Mutating a minibinder against a TonB-dependent receptor plug domain-containing protein

The target is a bacterial TonB-dependent receptor plug domain-containing protein.

Target sequence: MSDLRRLAIAGCLVAVACGPAPRTAEPTPSRRVLLEHEIRGAQVATAYQIVARLRPEWLRRRGRASVRDPTAGAVVVYLDGMRQGGVRALDAIVAETVREMEYLSGQEATTRFGTGHGGGVILVRLR

Starting binder sequence: MREELLEQQRKALRQYVRLKYQAEQRARRSDDPEEVRRRARRKLREMERILDRSRRELQRQAQ

Modelled complex:
């Protein structure tokens, strides 16, 4: 009797999705978009809090700063196509004004926006 | 009305962001970029106060 319960629990605990995951891993494709209904469901005050609650991995630096560009490897925020700066720019955006958010990997961001975006981009679209 | 405040906040935020972008473009083309940035900063601070006031009103209404 108890052996079956222990086996089931051990099986769930052996879900090694948490293996040696690097701290700088890119978000998976399924976690690269936040749709309006998800954003409303978070019930938070700012776009920064939306990301911190729903997609905290978007906030992580993915490279080292350089002497020539202290922001190298940091995520860059865009609002309706206009560059805002680092992730703290999200603090000024009222959550209720946000329709959609998207994360672009460093490769995608570099293709779209050019150099200086190797750490990735957070796109914010207003309602 | 709350919906009007949200629209005002959204429009003001877009205007603020546009002004920041325009000020930087002007500074890059200027012989005195720091003077251009100083003038723009005064206007941007005024916009920031408007945005902060509007955000606080929206937060008050949510409670």
């Amino acid at each position: 009797m108890s052996d079956l319960r222990r086996l089931a629990i051990a099986g769930c605990l052996v879900a090694v999705a948490c293996g040696p995951a690097p701290r700088t891993a890119e978000p998976t494709p399924s976690r690269r978009v936040l749709l309006e209904h998800e954003i409303r469901g978070a019930q938070v005050a700012t776009a920064y809090q939306i990301v911190a609650r729903l997609r905290p991995e978007w906030l992580r630096r993915r490279g080292r700063a350089s002497v020539r560009d202290p922001t190298a490897g940091a995520v860059v925020v865009y609002l309706d196509g206009m560059r805002q700066g680092g992730v703290r720019a999200l603090d000024a955006i009222v959550a209720e004004t946000v329709r959609e958010m998207e994360y672009l990997s460093g490769q995608e961001a570099t293709t779209r926006f050019g150099t200086g975006h190797g750490g990735g981009v957070i796109l914010v679209r207003l309602r | 009305m709350r919906e009007e405040l949200l629209e005002q906040q959204r429009k003001a935020l877009r205007q603020y962001v546009r002004l920041k972008y325009q000020a930087e473009q002007r500074a890059r083309r200027s012989d005195d970029p720091e003077e251009v940035r100083r003038r723009a900063r005064r206007k941007l601070r005024e916009m920031e106060r408007i945005l902060d006031r509007s955000r606080r009103e929206l937060q008050r209404q949510a409670q």

All structures and binding effects described here come from computation, not measurement.

The first variant is R10->L + D31->A + R55->A. Binder R10, in helix 1, lies against target L126 and R127 and hydrogen-bonds to the latter's backbone. D31, in the binder's loop, has no steady contact, and R55, in helix 2, rests on target V94. With these mutations, predicted affinity rises, and the variant becomes the parent sequence on which further mutations are made. L10 sits against target T97 and R127, A55 only grazes V94, and binder R14 trades a salt bridge with target D80 for a hydrogen bond to the R127 backbone. Removing a positive charge beside a target arginine may help, though no mutation is tested alone.

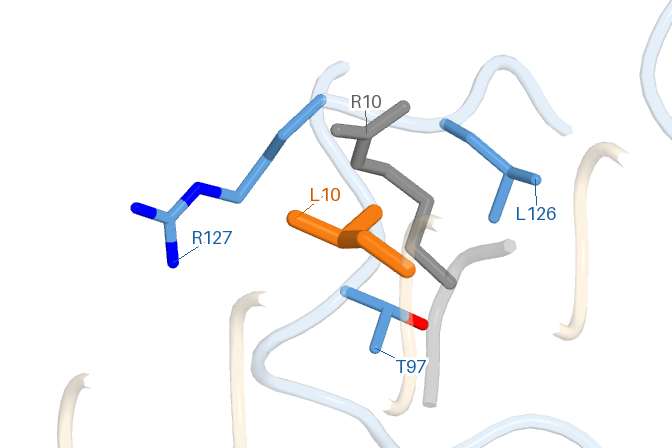
R10->L near target T97, L126 and R127, with the old side chain gray, the new one orange and target residues blue. Only one of the repeated predictions is pictured each time, with dashes for its possible hydrogen bonds; a bond that most other predictions lack is treated as absent in the text.

In R2->Y + A62->R, the original R2 forms a salt bridge with target E96, while A62, near the end of helix 2, has no steady partner. The binder is predicted to be tighter than the parent sequence, and both mutations are kept. Y2 lies against target E96 and hydrogen-bonds to it, and R62 bonds to the backbone of target V44. Either the ring's surface or the arginine's reach could account for the gain.

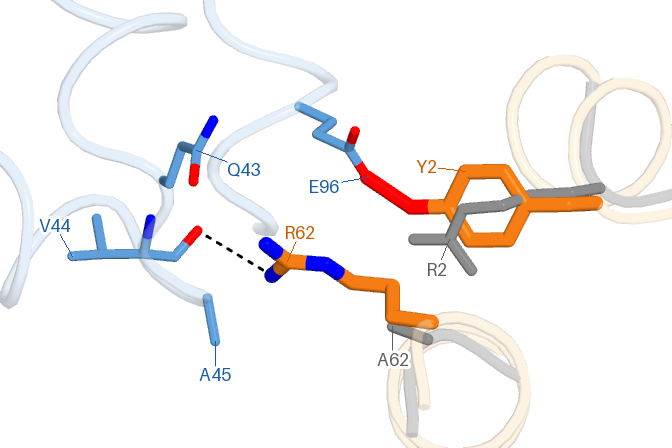
R2->Y and A62->R with target Q43, V44, A45 and E96.

I50->E replaces a helix 2 residue that makes no lasting contact with the target. The variant shows improved predicted binding and is carried forward. E50 makes no lasting contact either, so the contacts do not explain the result.

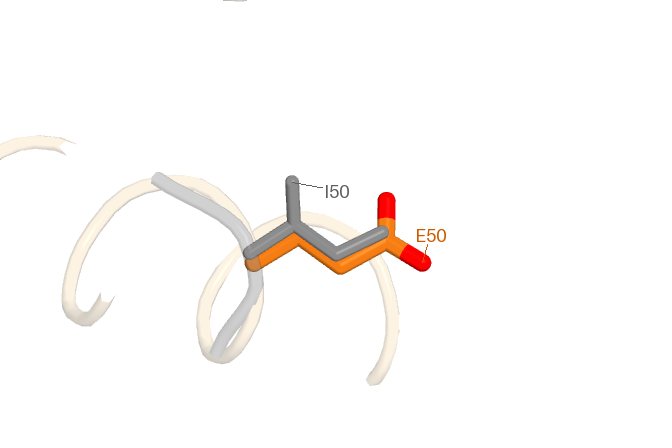
I50->E, with no target residue close enough to draw.

L6->F + L13->T + Q59->K changes two helix 1 leucines, L6 against target E96 and L13 against target L79 and L126, and a helix 2 glutamine that brushes target A45 and T46. Computed affinity falls steeply, and the parent sequence stands. The binder adopts a different pose, with F6 on target R88, T13 touching target A92 and hydrogen-bonding to Q84, and K59 just reaching target R83. The leucines may help position helix 1, but their roles are not separated here.

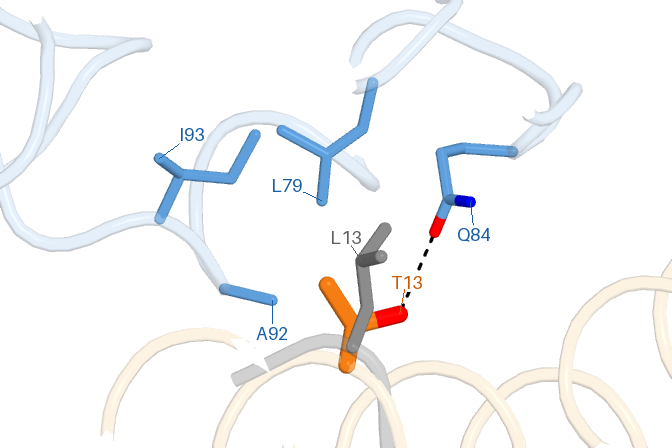
L13->T with target L79, Q84, A92 and I93, the old binder laid onto the new pose.

Q9->F + L13->Y alters successive turns of helix 1, where Q9 meets target V94 and L13 meets target L79 and L126. The binder is expected to be far looser, and neither mutation is kept. The pose shifts: both rings touch target T97, Y13 bonds to the target V94 backbone, and binder Y2 and L6 lose their packing against target E96. Two large rings may be more than this surface accommodates.

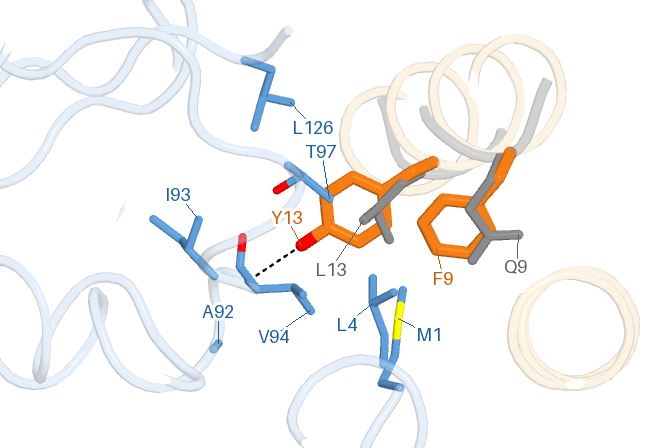
Q9->F and L13->Y with target I93, V94, T97 and L126, the old binder laid onto the new pose.

In V17->Q + K20->F + Q59->R, the original V17 lies against target L79 and M82, K20 hydrogen-bonds to target Q84 and the R83 backbone, and Q59 skims target A45 and T46. The variant shows greatly reduced predicted binding and is dropped. It cannot be placed reliably on the target, so its contacts are unknown. A polar group facing a hydrophobic patch and the loss of lysine's hydrogen bonds are both plausible costs.

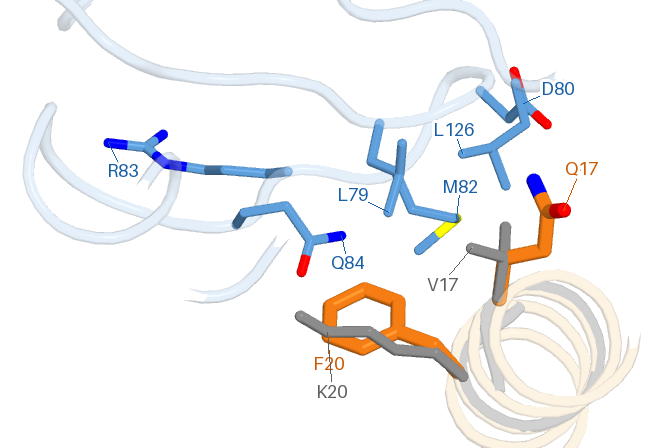
V17->Q and K20->F with target L79, M82, R83 and Q84, the variant laid onto the earlier design's pose.

E34->A removes a helix 2 charge that has no steady target partner. Modelled affinity holds about level, and the parent sequence is retained. A34 also stays out of the interface, although binder Q59 now settles against target A45.

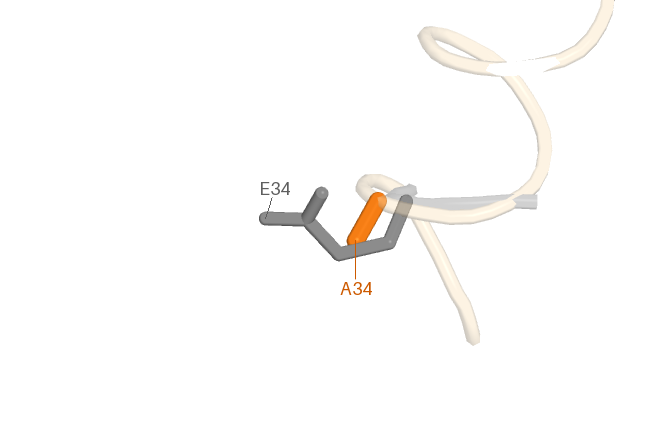
E34->A, with no target residue near enough to show.

Y21->W enlarges a helix 1 ring that rests on target M82. The binder is predicted to be roughly on par with the parent sequence, so Y21 stays. Tryptophan touches the same methionine, suggesting that tyrosine already supplies the useful surface.

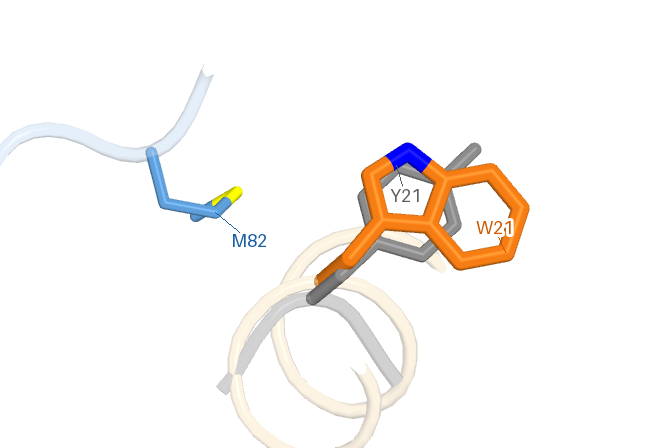
Y21->W beside target M82.

L13->Q puts an amide in place of the leucine against target L79 and L126. The variant shows improved computed binding and becomes the parent sequence. In a shifted pose, Q13 hydrogen-bonds to the backbones of target A92 and V94 while lying against I93, T97 and L126. Binder Y16 gains contact with target A92, while K20 loses its hydrogen bonds to target R83 and Q84. Glutamine seems to have the length and flexibility to satisfy this stretch of backbone, which leucine cannot hydrogen-bond to. Threonine may be too short and tyrosine too bulky, though both came with other mutations.

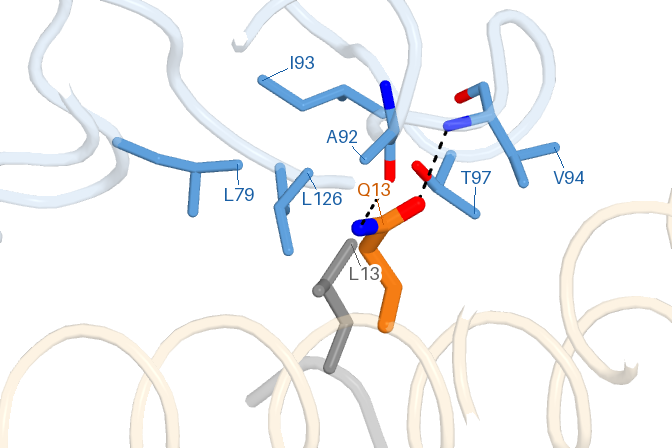
L13->Q among target L79, A92, I93, V94, T97 and L126.

L6->N + R18->Y replaces the leucine on target E96 and a helix 1 arginine that grazes target M82. Predicted affinity drops sharply, and the pair is discarded. No dependable pose emerges. Losing the leucine's nonpolar bulk is a possible cause, but the tyrosine may share the blame.

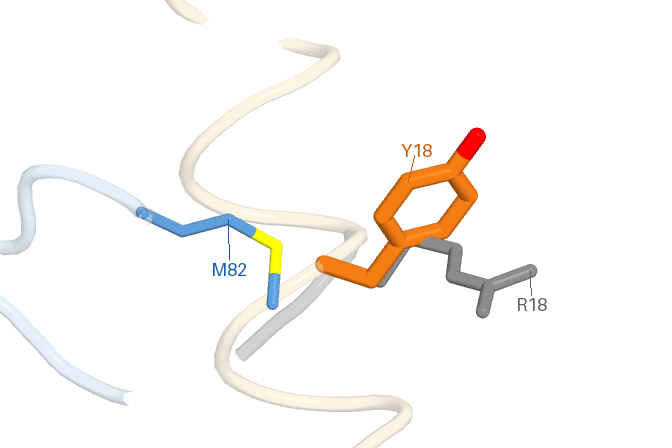
R18->Y near target M82, the variant laid onto the earlier design's pose.

Q9->Y changes a glutamine that now lies against target V94 and T97. The binder is expected to be much looser than the parent sequence, which stands. Y9 touches the same residues, but binder Q13 loses its bond to the target V94 backbone and its contact with I93, gaining a bond to T97. Binder Y2 also loses its hydrogen bond to target E96. A ring here appears to disturb other contacts, consistent with the earlier phenylalanine variant.

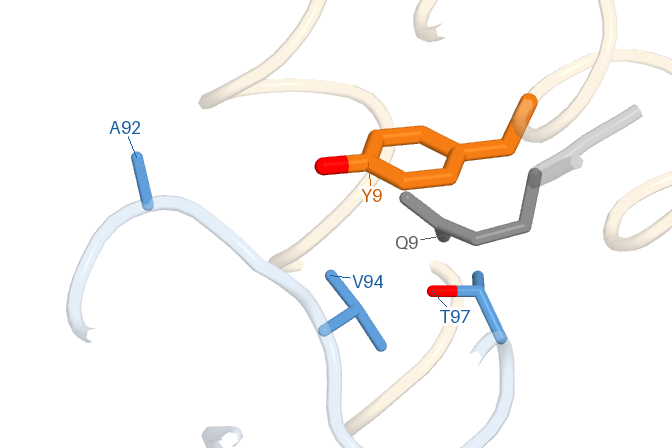
Q9->Y with target A92, V94 and T97.

Q9->V + L10->Y replaces the same glutamine, on target V94 and T97, and the leucine on target T97 and R127. The variant shows essentially unchanged predicted binding and is not adopted. V9 keeps the V94 contact, and Y10 lies against target L126 and R127. It gains a hydrogen bond to the R127 backbone as binder R14 loses one, perhaps an even exchange.

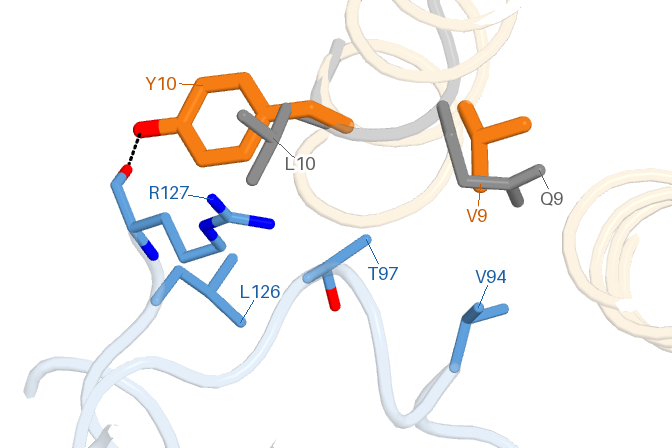
Q9->V and L10->Y with target V94, T97, L126 and R127.

In R14->Y + E48->V + L51->R, the original R14 touches target L126 and bonds to the R127 backbone. On helix 2, E48 brushes target A92, and L51 brushes A92 and V94. Computed affinity falls a long way, and the parent sequence remains. Y14 bonds to target D80, R51 bonds to the target A92 backbone, and V48 has no steady contact. Meanwhile binder Q9 loses its packing and Q13 leaves target T97, so the new bonds may come at the expense of the central fit.

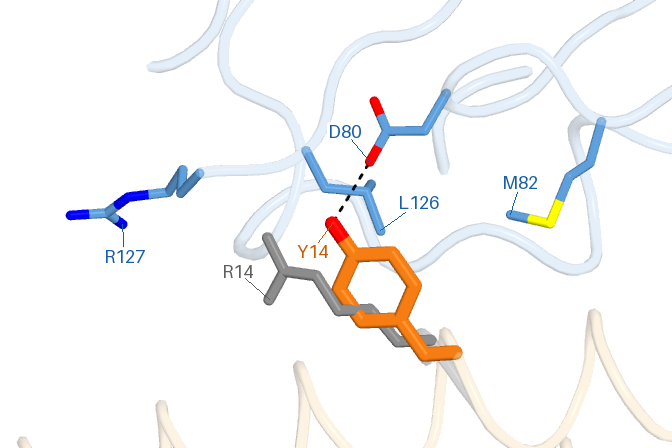
R14->Y with target D80, M82, L126 and R127.

R18->K exchanges one positive residue for another where the binder skims target M82. The modelled binder is about as tight as the parent sequence, and R18 stays. Lysine makes the same faint contact, as suits a peripheral position.

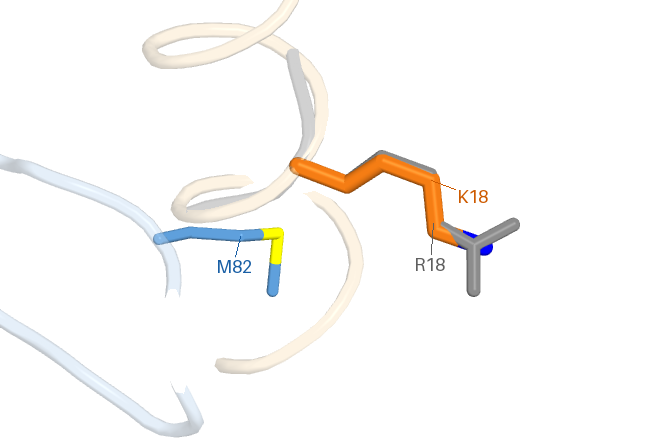
R18->K beside target M82.

L6->M swaps the leucine on target E96 for an unbranched side chain. The variant shows reduced predicted binding and is set aside. M6 still touches E96, and binder R62 now does too, so the contacts give no clear explanation. Leucine's branched, less flexible shape may simply fit better.

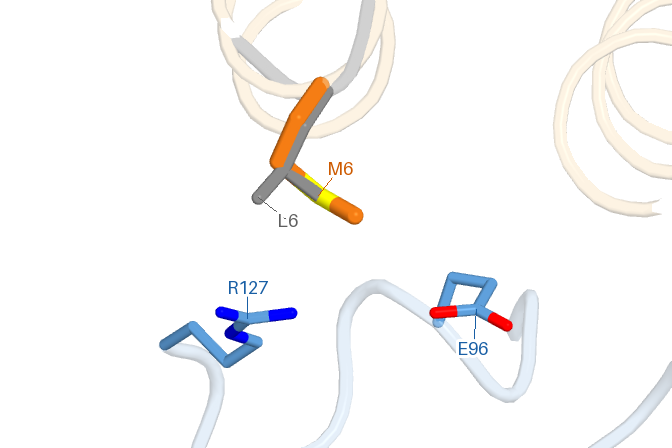
L6->M with target E96 and R127.

Q9->A + Q59->M replaces one glutamine against target V94 and T97 and another just reaching target V44 and A45. Predicted affinity rises, and both mutations are kept. A9 only grazes target T97, whereas M59 settles onto target V44 and A45. Binder A55 also meets A45, and Y2 again lies against target E96. Methionine plausibly suits this nonpolar loop while alanine eases crowding, but neither is tested alone.

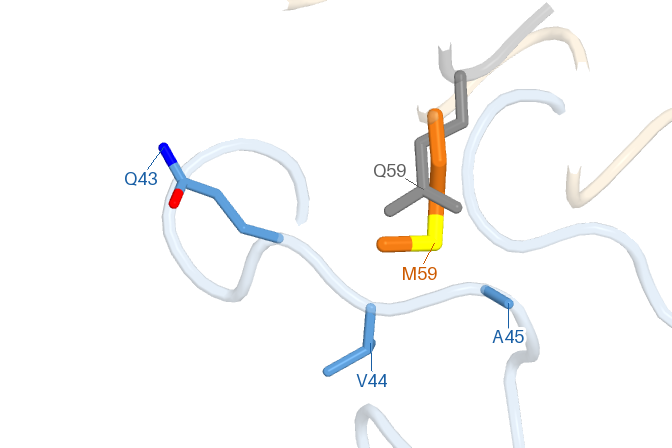
Q59->M with target Q43, V44 and A45.

This variant is the best overall and is predicted to bind far better than the starting design. It carries R2->Y + Q9->A + R10->L + L13->Q + D31->A + I50->E + R55->A + Q59->M + A62->R.

Final sequence: MYEELLEQALKAQRQYVRLKYQAEQRARRSADPEEVRRRARRKLREMERELDRSARELMRQRQ

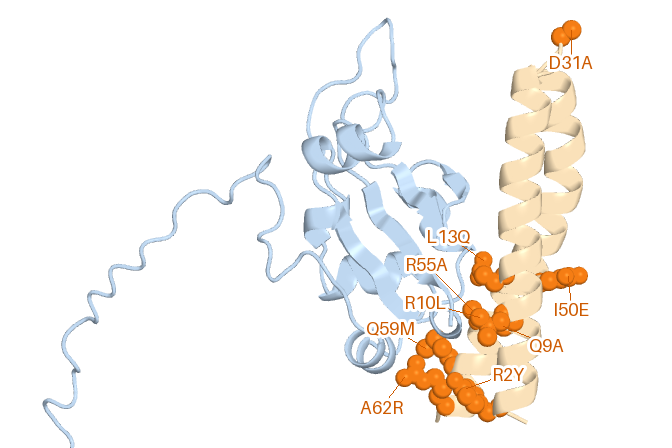
The final complex, with the target pale blue, the binder pale orange and side chains that differ from the start as orange spheres.

The predictions favor a binder whose first helix carries the center of the interface, with glutamine at position 13 bonding to the backbone of target A92 and V94. Around it, they favor Y2 and L6 on target E96, an uncharged packing residue such as leucine at position 10, and R14 at target L126 and R127. Further along, nonpolar V17 covers target L79 and M82, K20 bonds to the target Q84 backbone, and either tyrosine or tryptophan serves at position 21. On helix 2, the favored design sets nonpolar L51, A55 and M59 against target V94, A45 and V44, while R62 forms a salt bridge with target E96. Several of these preferences rest on combined mutations. The predictions disfavor aromatic rings at position 9, every tested replacement of L6 and, less certainly, a polar residue at 17 together with an aromatic one at 20. New hydrogen bonds appear to help little when they unsettle the packing around position 13.